The starting design is an 80-residue helical minibinder set against the ubiquitin-like protein NEDD8.

Target sequence: MLIKVKTLTGKEIEIDIEPTDKVERIKERVEEKEGIPPQQQRLIYSGKQMNDEKTAADYKIQGGSVLHLVLALRGGSTPHSCSIHLSSLS

Starting design: PEEEISEEEFREAIRILKGFREFLRDFLEAGNSPEDLREIFEKEEIEYYIRIFEIVKERTDDEEEKKIAEYLIRILRRLL

Modelled complex:
Amino acid sequence: MLIKVKTLTGKEIEIDIEPTDKVERIKERVEEKEGIPPQQQRLIYSGKQMNDEKTAADYKIQGGSVLHLVLALRGGSTPHSCSIHLSSLS
Amino acid sequence: PEEEISEEEFREAIRILKGFREFLRDFLEAGNSPEDLREIFEKEEIEYYIRIFEIVKERTDDEEEKKIAEYLIRILRRLL
């Protein structure tokens, strides 16, 4: 089934998943498309942060569902979590 | 007092403004309160987004974007 992942930068990503797919697997699909390590990803659905060990079915995700992706600023080696470099924040 | 960001970065800041507004709308419609944003974002991340939205508020000529920025800044500042 196709779902949408919206980033806070306004980007929309379409991902093909199965209801039995774990959230961890969904993060791997995002990594394939965006290059963001799963440990830096926070997936939010219905206003709740999703648990890696649960499945899409556990959250009742369906075709056309929208997930929000929030990136950790400090959670890894990728500088892209800060797409805008601010001189007043290091 | 202006941040030194490129025109491309400013356009990205506007995209972030709109993306955050959409996220917040869905977040609140799901029954969450603004305080629950602390479960999603670290303090440093909240400060980062406030700075971005302040830049948009100061530099944009679009009244709608100014209103969105003012709203989001107000919400986020209460979390610090």
């Amino acid at each position: 089934m196709l779902i949408k992942v919206k980033t806070l930068t306004g980007k929309e990503i379409e991902i093909d998943i199965e209801p039995t797919d774990k959230v961890e697997r969904i993060k791997e699909r995002v990594e394939e498309k965006e290059g963001i390590p799963p440990q830096q990803q926070r997936l939010i659905y219905s206003g709740k942060q999703m648990n890696d060990e649960k499945t899409a079915a556990d959250y009742k995700i369906q075709g056309g569902s929208v997930l929000h992706l929030v990136l950790a600023l400090r959670g890894g080696s990728t500088p892209h979590s800060c797409s805008i470099h601010l001189s007043s924040l290091s | 007092p202006e941040e030194e960001i490129s025109e491309e970065e400013f356009r990205e800041a506007i995209r972030i403004l709109k993306g955050f507004r959409e996220f917040l709308r869905d977040f609140l419609e799901a029954g969450n309160s603004p305080e629950d944003l602390r479960e999603i974002f670290e303090k440093e991340e909240i400060e980062y987004y406030i700075r971005i939205f302040e830049i948009v508020k100061e530099r944009t000529d679009d009244e709608e974007e100014k209103k969105i920025a003012e709203y989001l800044i107000r919400i986020l500042r209460r979390l610090l």

The binder's first helix lies across the target's L8, T9, I44 and H68, with binder F23 in the middle of that largely hydrophobic patch. Binder I40 and F41, at the end of the second helix and just beyond it, meet target I44, L8 and V70. The third helix faces the target's C-terminal stretch, including L73, I84 and L86, and binder glutamates pair with target K6, R42 and R74. The structures and binding effects described here may be plausible, but all are computed and none is measured.

In round 1, what does F27V do to the starting design?

Result: Predicted affinity rises, and the variant becomes the current lead. Valine rests against target G47 in the first helix's footprint, as phenylalanine did. Binder N32 gains a hydrogen bond to the backbone of target S46, while binder E42 loses its salt bridge to target R74. The smaller side chain may let the binder settle more comfortably against this target loop.

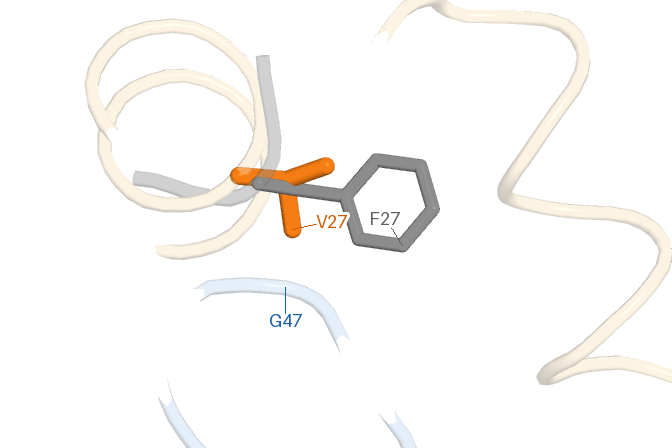
F27V beside target G47, with the old side chain in gray, the new one in orange and target residues in blue. Only one of the repeated predictions is pictured each time, with dashes for its possible hydrogen bonds; the text goes by what most predictions agree on, which may be fewer bonds.

How does I40V/F41L/I52V fare in round 2?

Result: It underperforms badly in silico. Binder V40 still meets target I44 and adds K48, but loses the backbone hydrogen bond to R42. Binder L41 keeps target V70 without reaching L8, and binder V52 stays against target I84. Shrinking three hydrophobic side chains probably loosens the fit, though no single edit can be blamed.

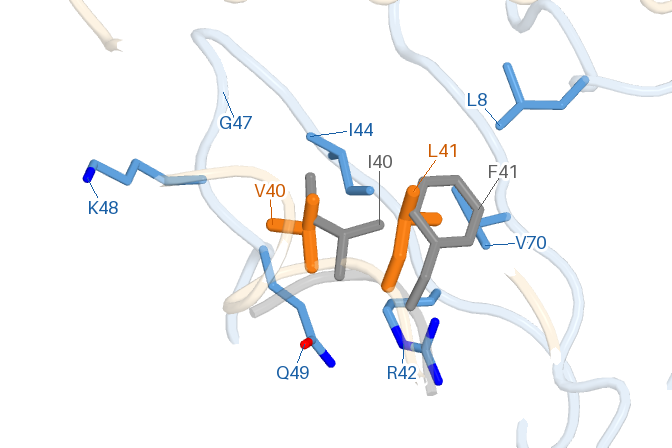
I40V and F41L among target L8, R42, I44 and V70.

What comes of G19D/I52L in round 3?

Result: The variant is far less likely to bind, by the model. In the binder's first helix, G19 only grazed target L8, whereas aspartate presses a charge against that leucine, which may be costly. Binder L52 adds target L86 to its contact with I84, but binder Y49 and R51 lose L8 and L86 respectively. Either edit could be responsible.

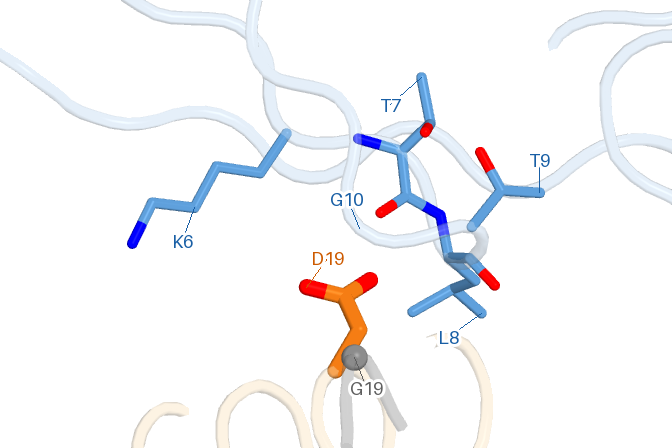
G19D near target L8 and T9.

Round 4 brings E12L/F41V. What happens?

Result: Predicted affinity falls. Binder L12 touches target T9 and I84, just as the glutamate did. Binder V41, however, gives up target L8 and V70 and merely brushes R42. Losing the ring that bridged those hydrophobic residues is the likelier cause, although the edits are not separated.

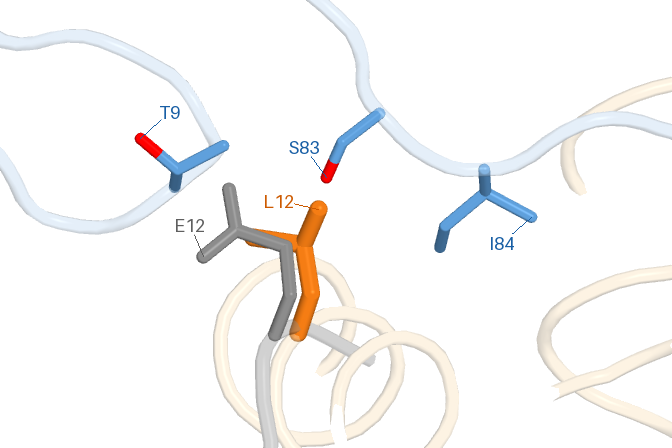
E12L beside target T9, S83 and I84.

What is the effect of E44Y in round 5?

Result: It is superior by the score and is carried forward. Going into this round, binder E44 in the third helix has only a glancing contact with target L73. Tyrosine lies against target R74 and hydrogen-bonds to its backbone, so the gain plausibly comes from a fuller contact with the target's tail.

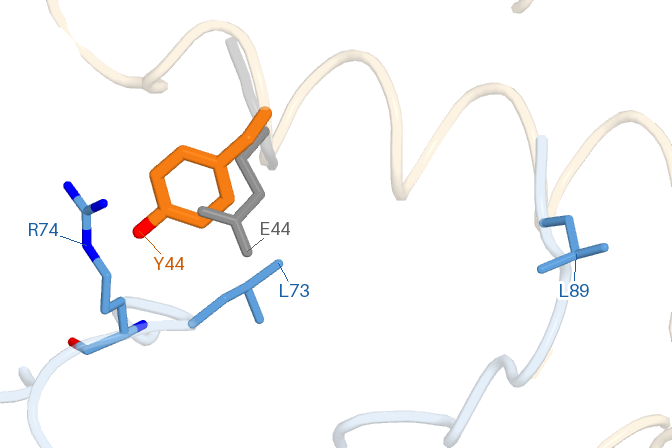
E44Y with target L73, R74 and L89.

How does E12D/Y44I compare in round 6?

Result: Predicted affinity falls sharply. Binder I44 meets target L8 and V70 in place of R74, and binder D12 trades target T9 for a hydrogen bond to S83. Farther off, binder D26 loses target H68, and binder A30 moves from target S46 to G47 and K48. The pair seems to disturb the seating well beyond the edited sites.

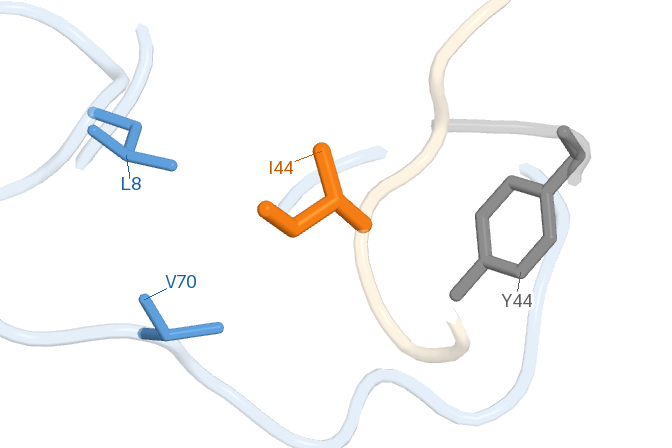
Y44I near target L8 and V70, with the old binder laid onto the new pose.

What about A30V/Y49H in round 7?

Result: This pair is far inferior by the score. Binder V30 keeps alanine's contact with target S46, while binder H49 in the third helix scarcely reaches target L8, which tyrosine covered. A smaller, more polar ring may suit that leucine poorly, and β-branched valine may also unsettle the first helix.

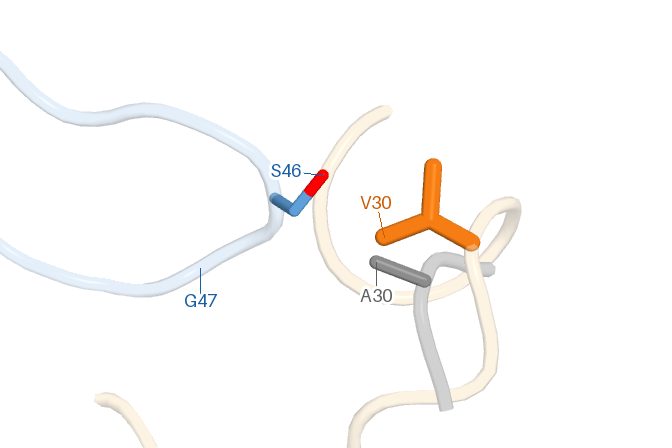
A30V next to target S46 and G47.

Round 8 tries E9R. How does it do?

Result: The model finds it much less likely to bind. Arginine, early in the binder's first helix, keeps glutamate's hydrogen bond to the backbone of target H85 but loses the contact with I84. Binder R51 and I52 also let go of target L86 and I84. The longer, oppositely charged side chain appears to loosen the hold on the target's C-terminal segment.

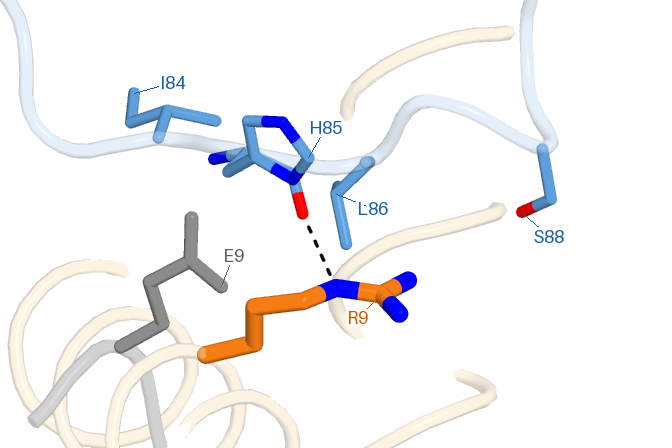
E9R with target I84, H85, L86 and S88.

What follows from R15Y in round 9?

Result: There is a large drop in predicted affinity. Both side chains only skim target L8 and T9 from the binder's first helix, and binder R51 even gains a contact with target L89. The contacts do not explain this loss.

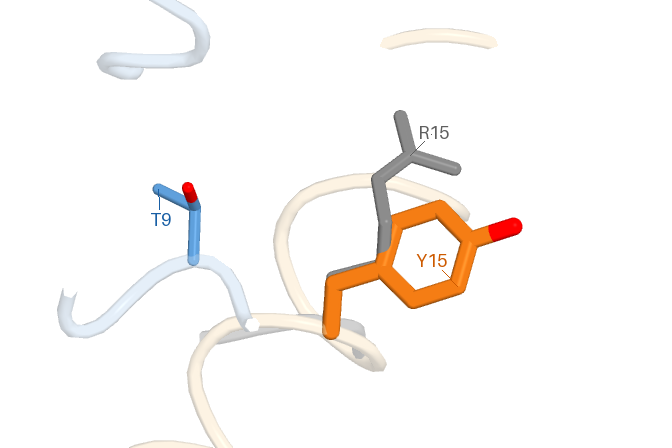
R15Y beside target T9.

How does D26Y perform in round 10?

Result: It underperforms the current lead in silico. Binder D26 both touched target H68 and hydrogen-bonded to it. Tyrosine stays against the histidine but bonds to the backbone of target S46 instead, and neighbouring binder V27 loses target G47. A short polar side chain seems to fit this edge of the patch better.

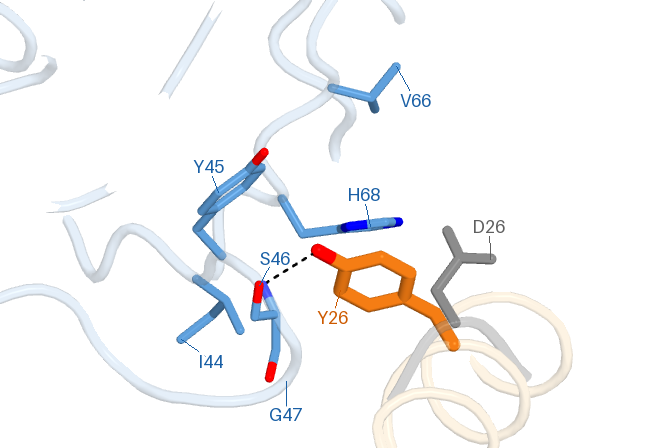
D26Y among target I44, S46, G47 and H68.

What does E9Q/F23R/E45R do in round 11?

Result: It is far inferior by the score. The model cannot place the variant reliably, so only the old contacts offer clues. Binder F23 covered target L8, I44, H68 and V70, a poor setting for a charge, and binder E45 paired with target R42, which would be expected to repel arginine. Binder E9 held target I84 and H85. Each edit's share is unknown.

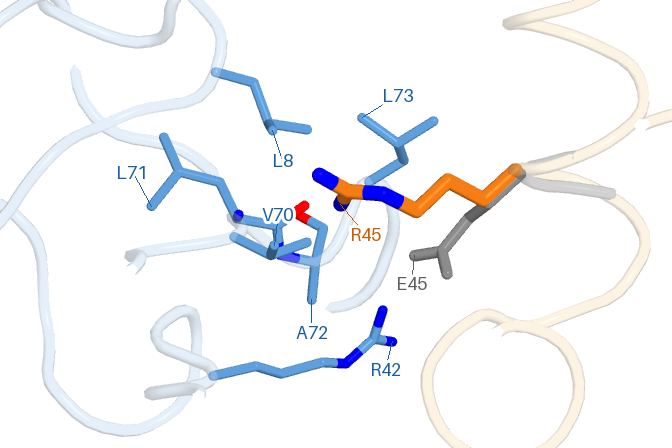
E45R near target R42, V70 and L73, with the variant laid onto the earlier design's pose.

Round 12 combines E2L/E12V/I16L. What is the outcome?

Result: The variant outperforms the current lead in silico and replaces it. The pose shifts. Binder residues 12 and 16 both used to touch target T9 and I84; now V12 meets L86 and S90, and L16 meets L8, T9 and L89. Binder residue 2 has no lasting contact before or after, but its neighbour E3 picks up target S81 and C82. Some contacts go, including binder Y44's with target R74. The gain may come from a more hydrophobic first helix cradling the target's C-terminal leucines, though the credit belongs to the set.

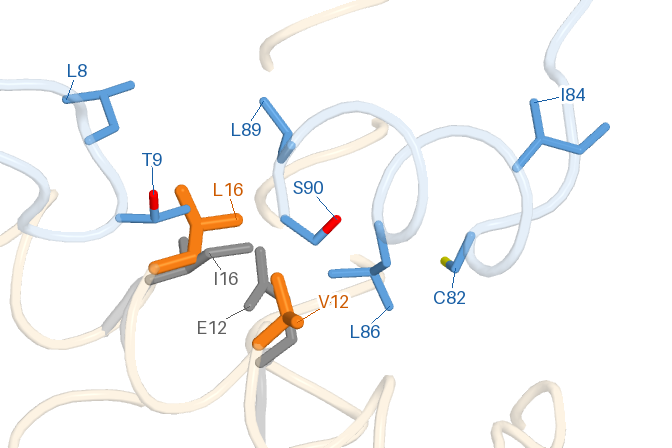
I16L and E12V with target L8, T9, L86, L89 and S90.

What does Y44R/Y48F bring in round 13?

Result: Predicted affinity is about the same, and the edits are not kept. Binder R44 touches target G76, giving up tyrosine's contact and backbone hydrogen bond with L73. Binder F48 keeps target L73, C82 and H85 and adds L89, but loses the hydrogen bonds to the C82 and L86 backbone. Gains and losses may cancel.

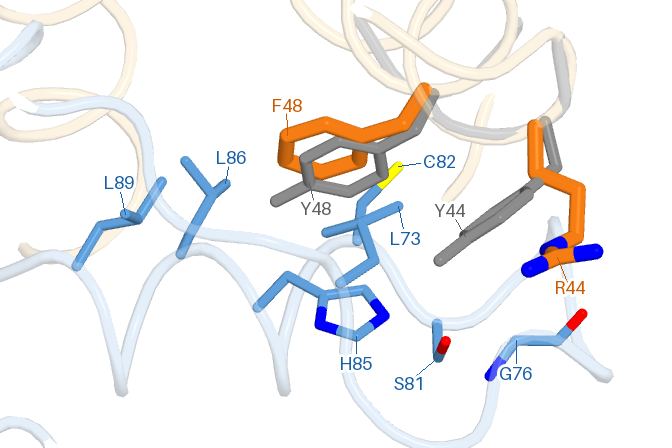
Y48F and Y44R with target L73, G76, C82, H85 and L89.

How does Y49D turn out in round 14?

Result: By the model, it is less likely to bind. In this pose binder Y49 only lightly touches target L8, L71 and L73, and aspartate makes no lasting contact. Binder E3 also loses target S81 and C82. The ring may support the arrangement more than its light contacts suggest, and a charge is a poor match for those leucines.

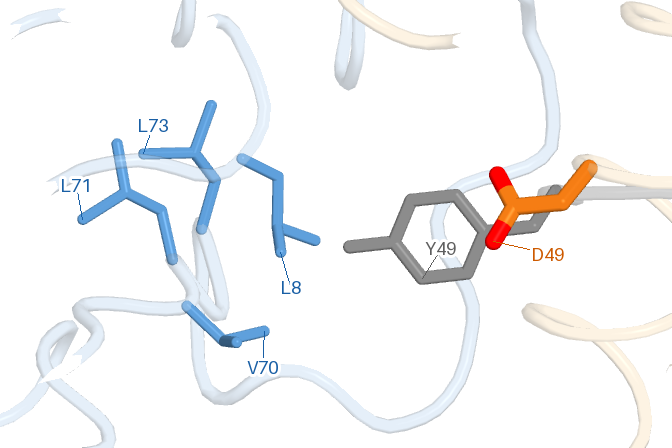
Y49D near target L8, V70, L71 and L73.

What happens with E45A in round 15?

Result: The variant is inferior by the score. From the third helix, binder E45 made a salt bridge to target R42, lay against L73 and hydrogen-bonded to that leucine's backbone. Alanine retains only a faint touch on L73. Binder E42 takes up a salt bridge with target R42, but this apparently does not make up the loss.

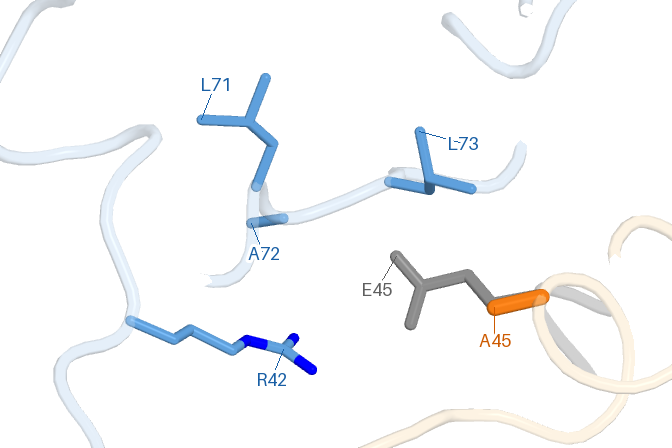
E45A with target R42, L71, A72 and L73.

Round 16 introduces E3K/I5V/F20R. How does it fare?

Result: Predicted affinity falls steeply, and no trustworthy pose emerges. In the current lead, binder E3 holds target S81, C82 and S83, binder I5 touches target L86, and binder F20 rests on target L8. Putting a charge against L8 is a plausible culprit, but the two N-terminal edits could also contribute.

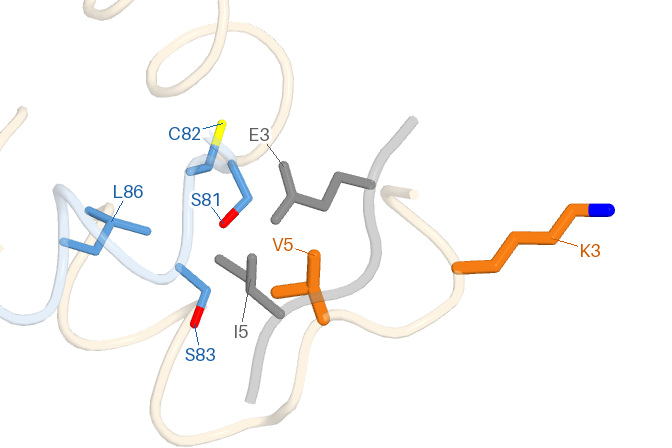
E3K and I5V near target S81, C82, S83 and L86, with the variant laid onto the earlier design's pose.

What is the effect of Y44F in round 17?

Result: It performs about equally in silico, so tyrosine stays. Binder F44 loses the hydrogen bond to the backbone of target L73, but still lies against that residue and adds G75. Binder E9 and A13 lose target L86. The hydroxyl therefore seems dispensable in this pose.

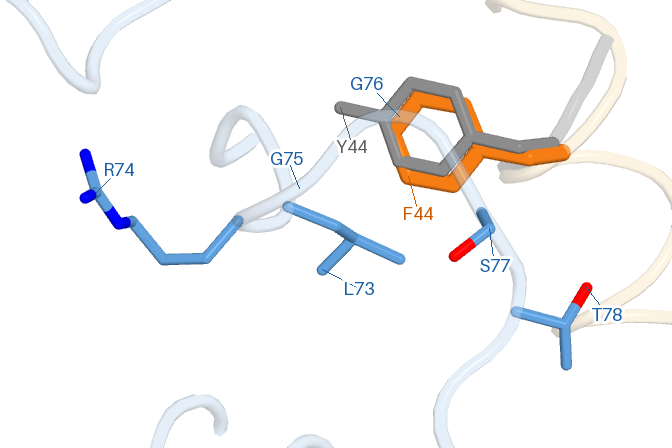
Y44F along target L73, R74, G75 and G76.

How does Y48F/R51Q compare in round 18?

Result: It is more likely to bind, by the model, and becomes the current lead. Binder F48 gives up tyrosine's hydrogen bonds but is surrounded by target L73, C82, H85, L86 and L89, a largely hydrophobic setting. Binder Q51 keeps target C82 while losing arginine's bond to the H80 backbone. Binder F23 and Y49 gain target V70 and L8 respectively, though other contacts with L86 and C82 lapse. Y48F brought no net gain alongside Y44R, so the benefit may depend on R51Q or on keeping binder Y44.

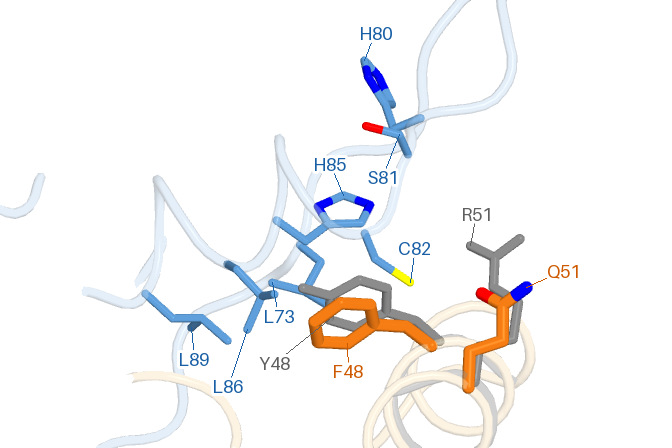
Y48F and R51Q with target L73, H80, C82, H85, L86 and L89.

What does E39Q do in round 19?

Result: Predicted affinity is essentially unchanged, and the edit is not kept. Glutamate and glutamine alike only graze target Q49 from the binder's second helix, so the charge seems to matter little. Binder L16 loses target L89 at no evident cost.

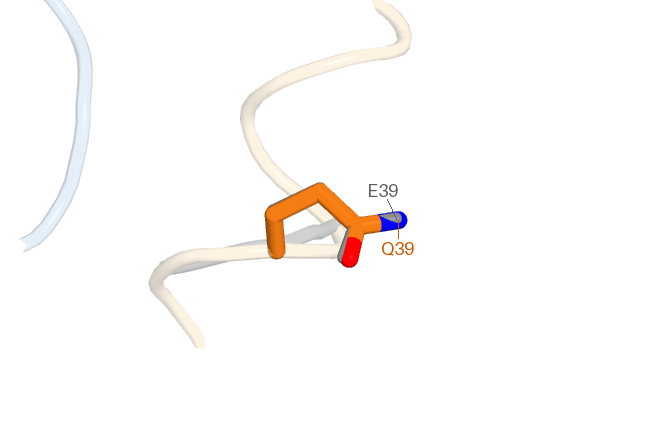
E39Q, with no target residue close enough to be drawn.

The best design overall is the one from round 18, carrying E2L/E12V/I16L/F27V/E44Y/Y48F/R51Q. It is far superior to the start by the score, and its interface is predicted with confidence.

Final design: PLEEISEEEFRVAIRLLKGFREFLRDVLEAGNSPEDLREIFEKYEIEFYIQIFEIVKERTDDEEEKKIAEYLIRILRRLL

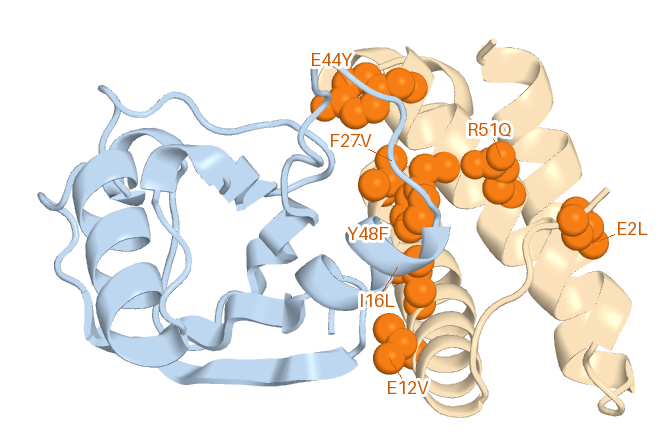
The whole final complex, with the target in pale blue, the binder in pale orange and the side chains that differ from the start as orange spheres.

The predictions favor a binder that covers the target's L8, I44 and V70 patch with large hydrophobic side chains, here binder F20, F23, I40, F41 and Y49. Apart from Y49, these were changed only alongside other edits, so their individual importance is inferred. Around the patch, the predictions favor an acid at binder 45 to hold target R42 and the L73 backbone, a short polar residue at binder 26 for target H68, and a compact valine at binder 27 against target G47.

Along the target's tail, tyrosine or phenylalanine serves at binder 44. Binder V12, L16 and F48 give the C-terminal L86 and L89 a hydrophobic surface, with binder Q51 beside target C82, though these all arrived in combinations. The model argues against placing charges next to target L8, trimming the aromatic cover of the patch, removing binder E45's acid, or putting arginine at binder 9 or tyrosine at binder 15 or 26.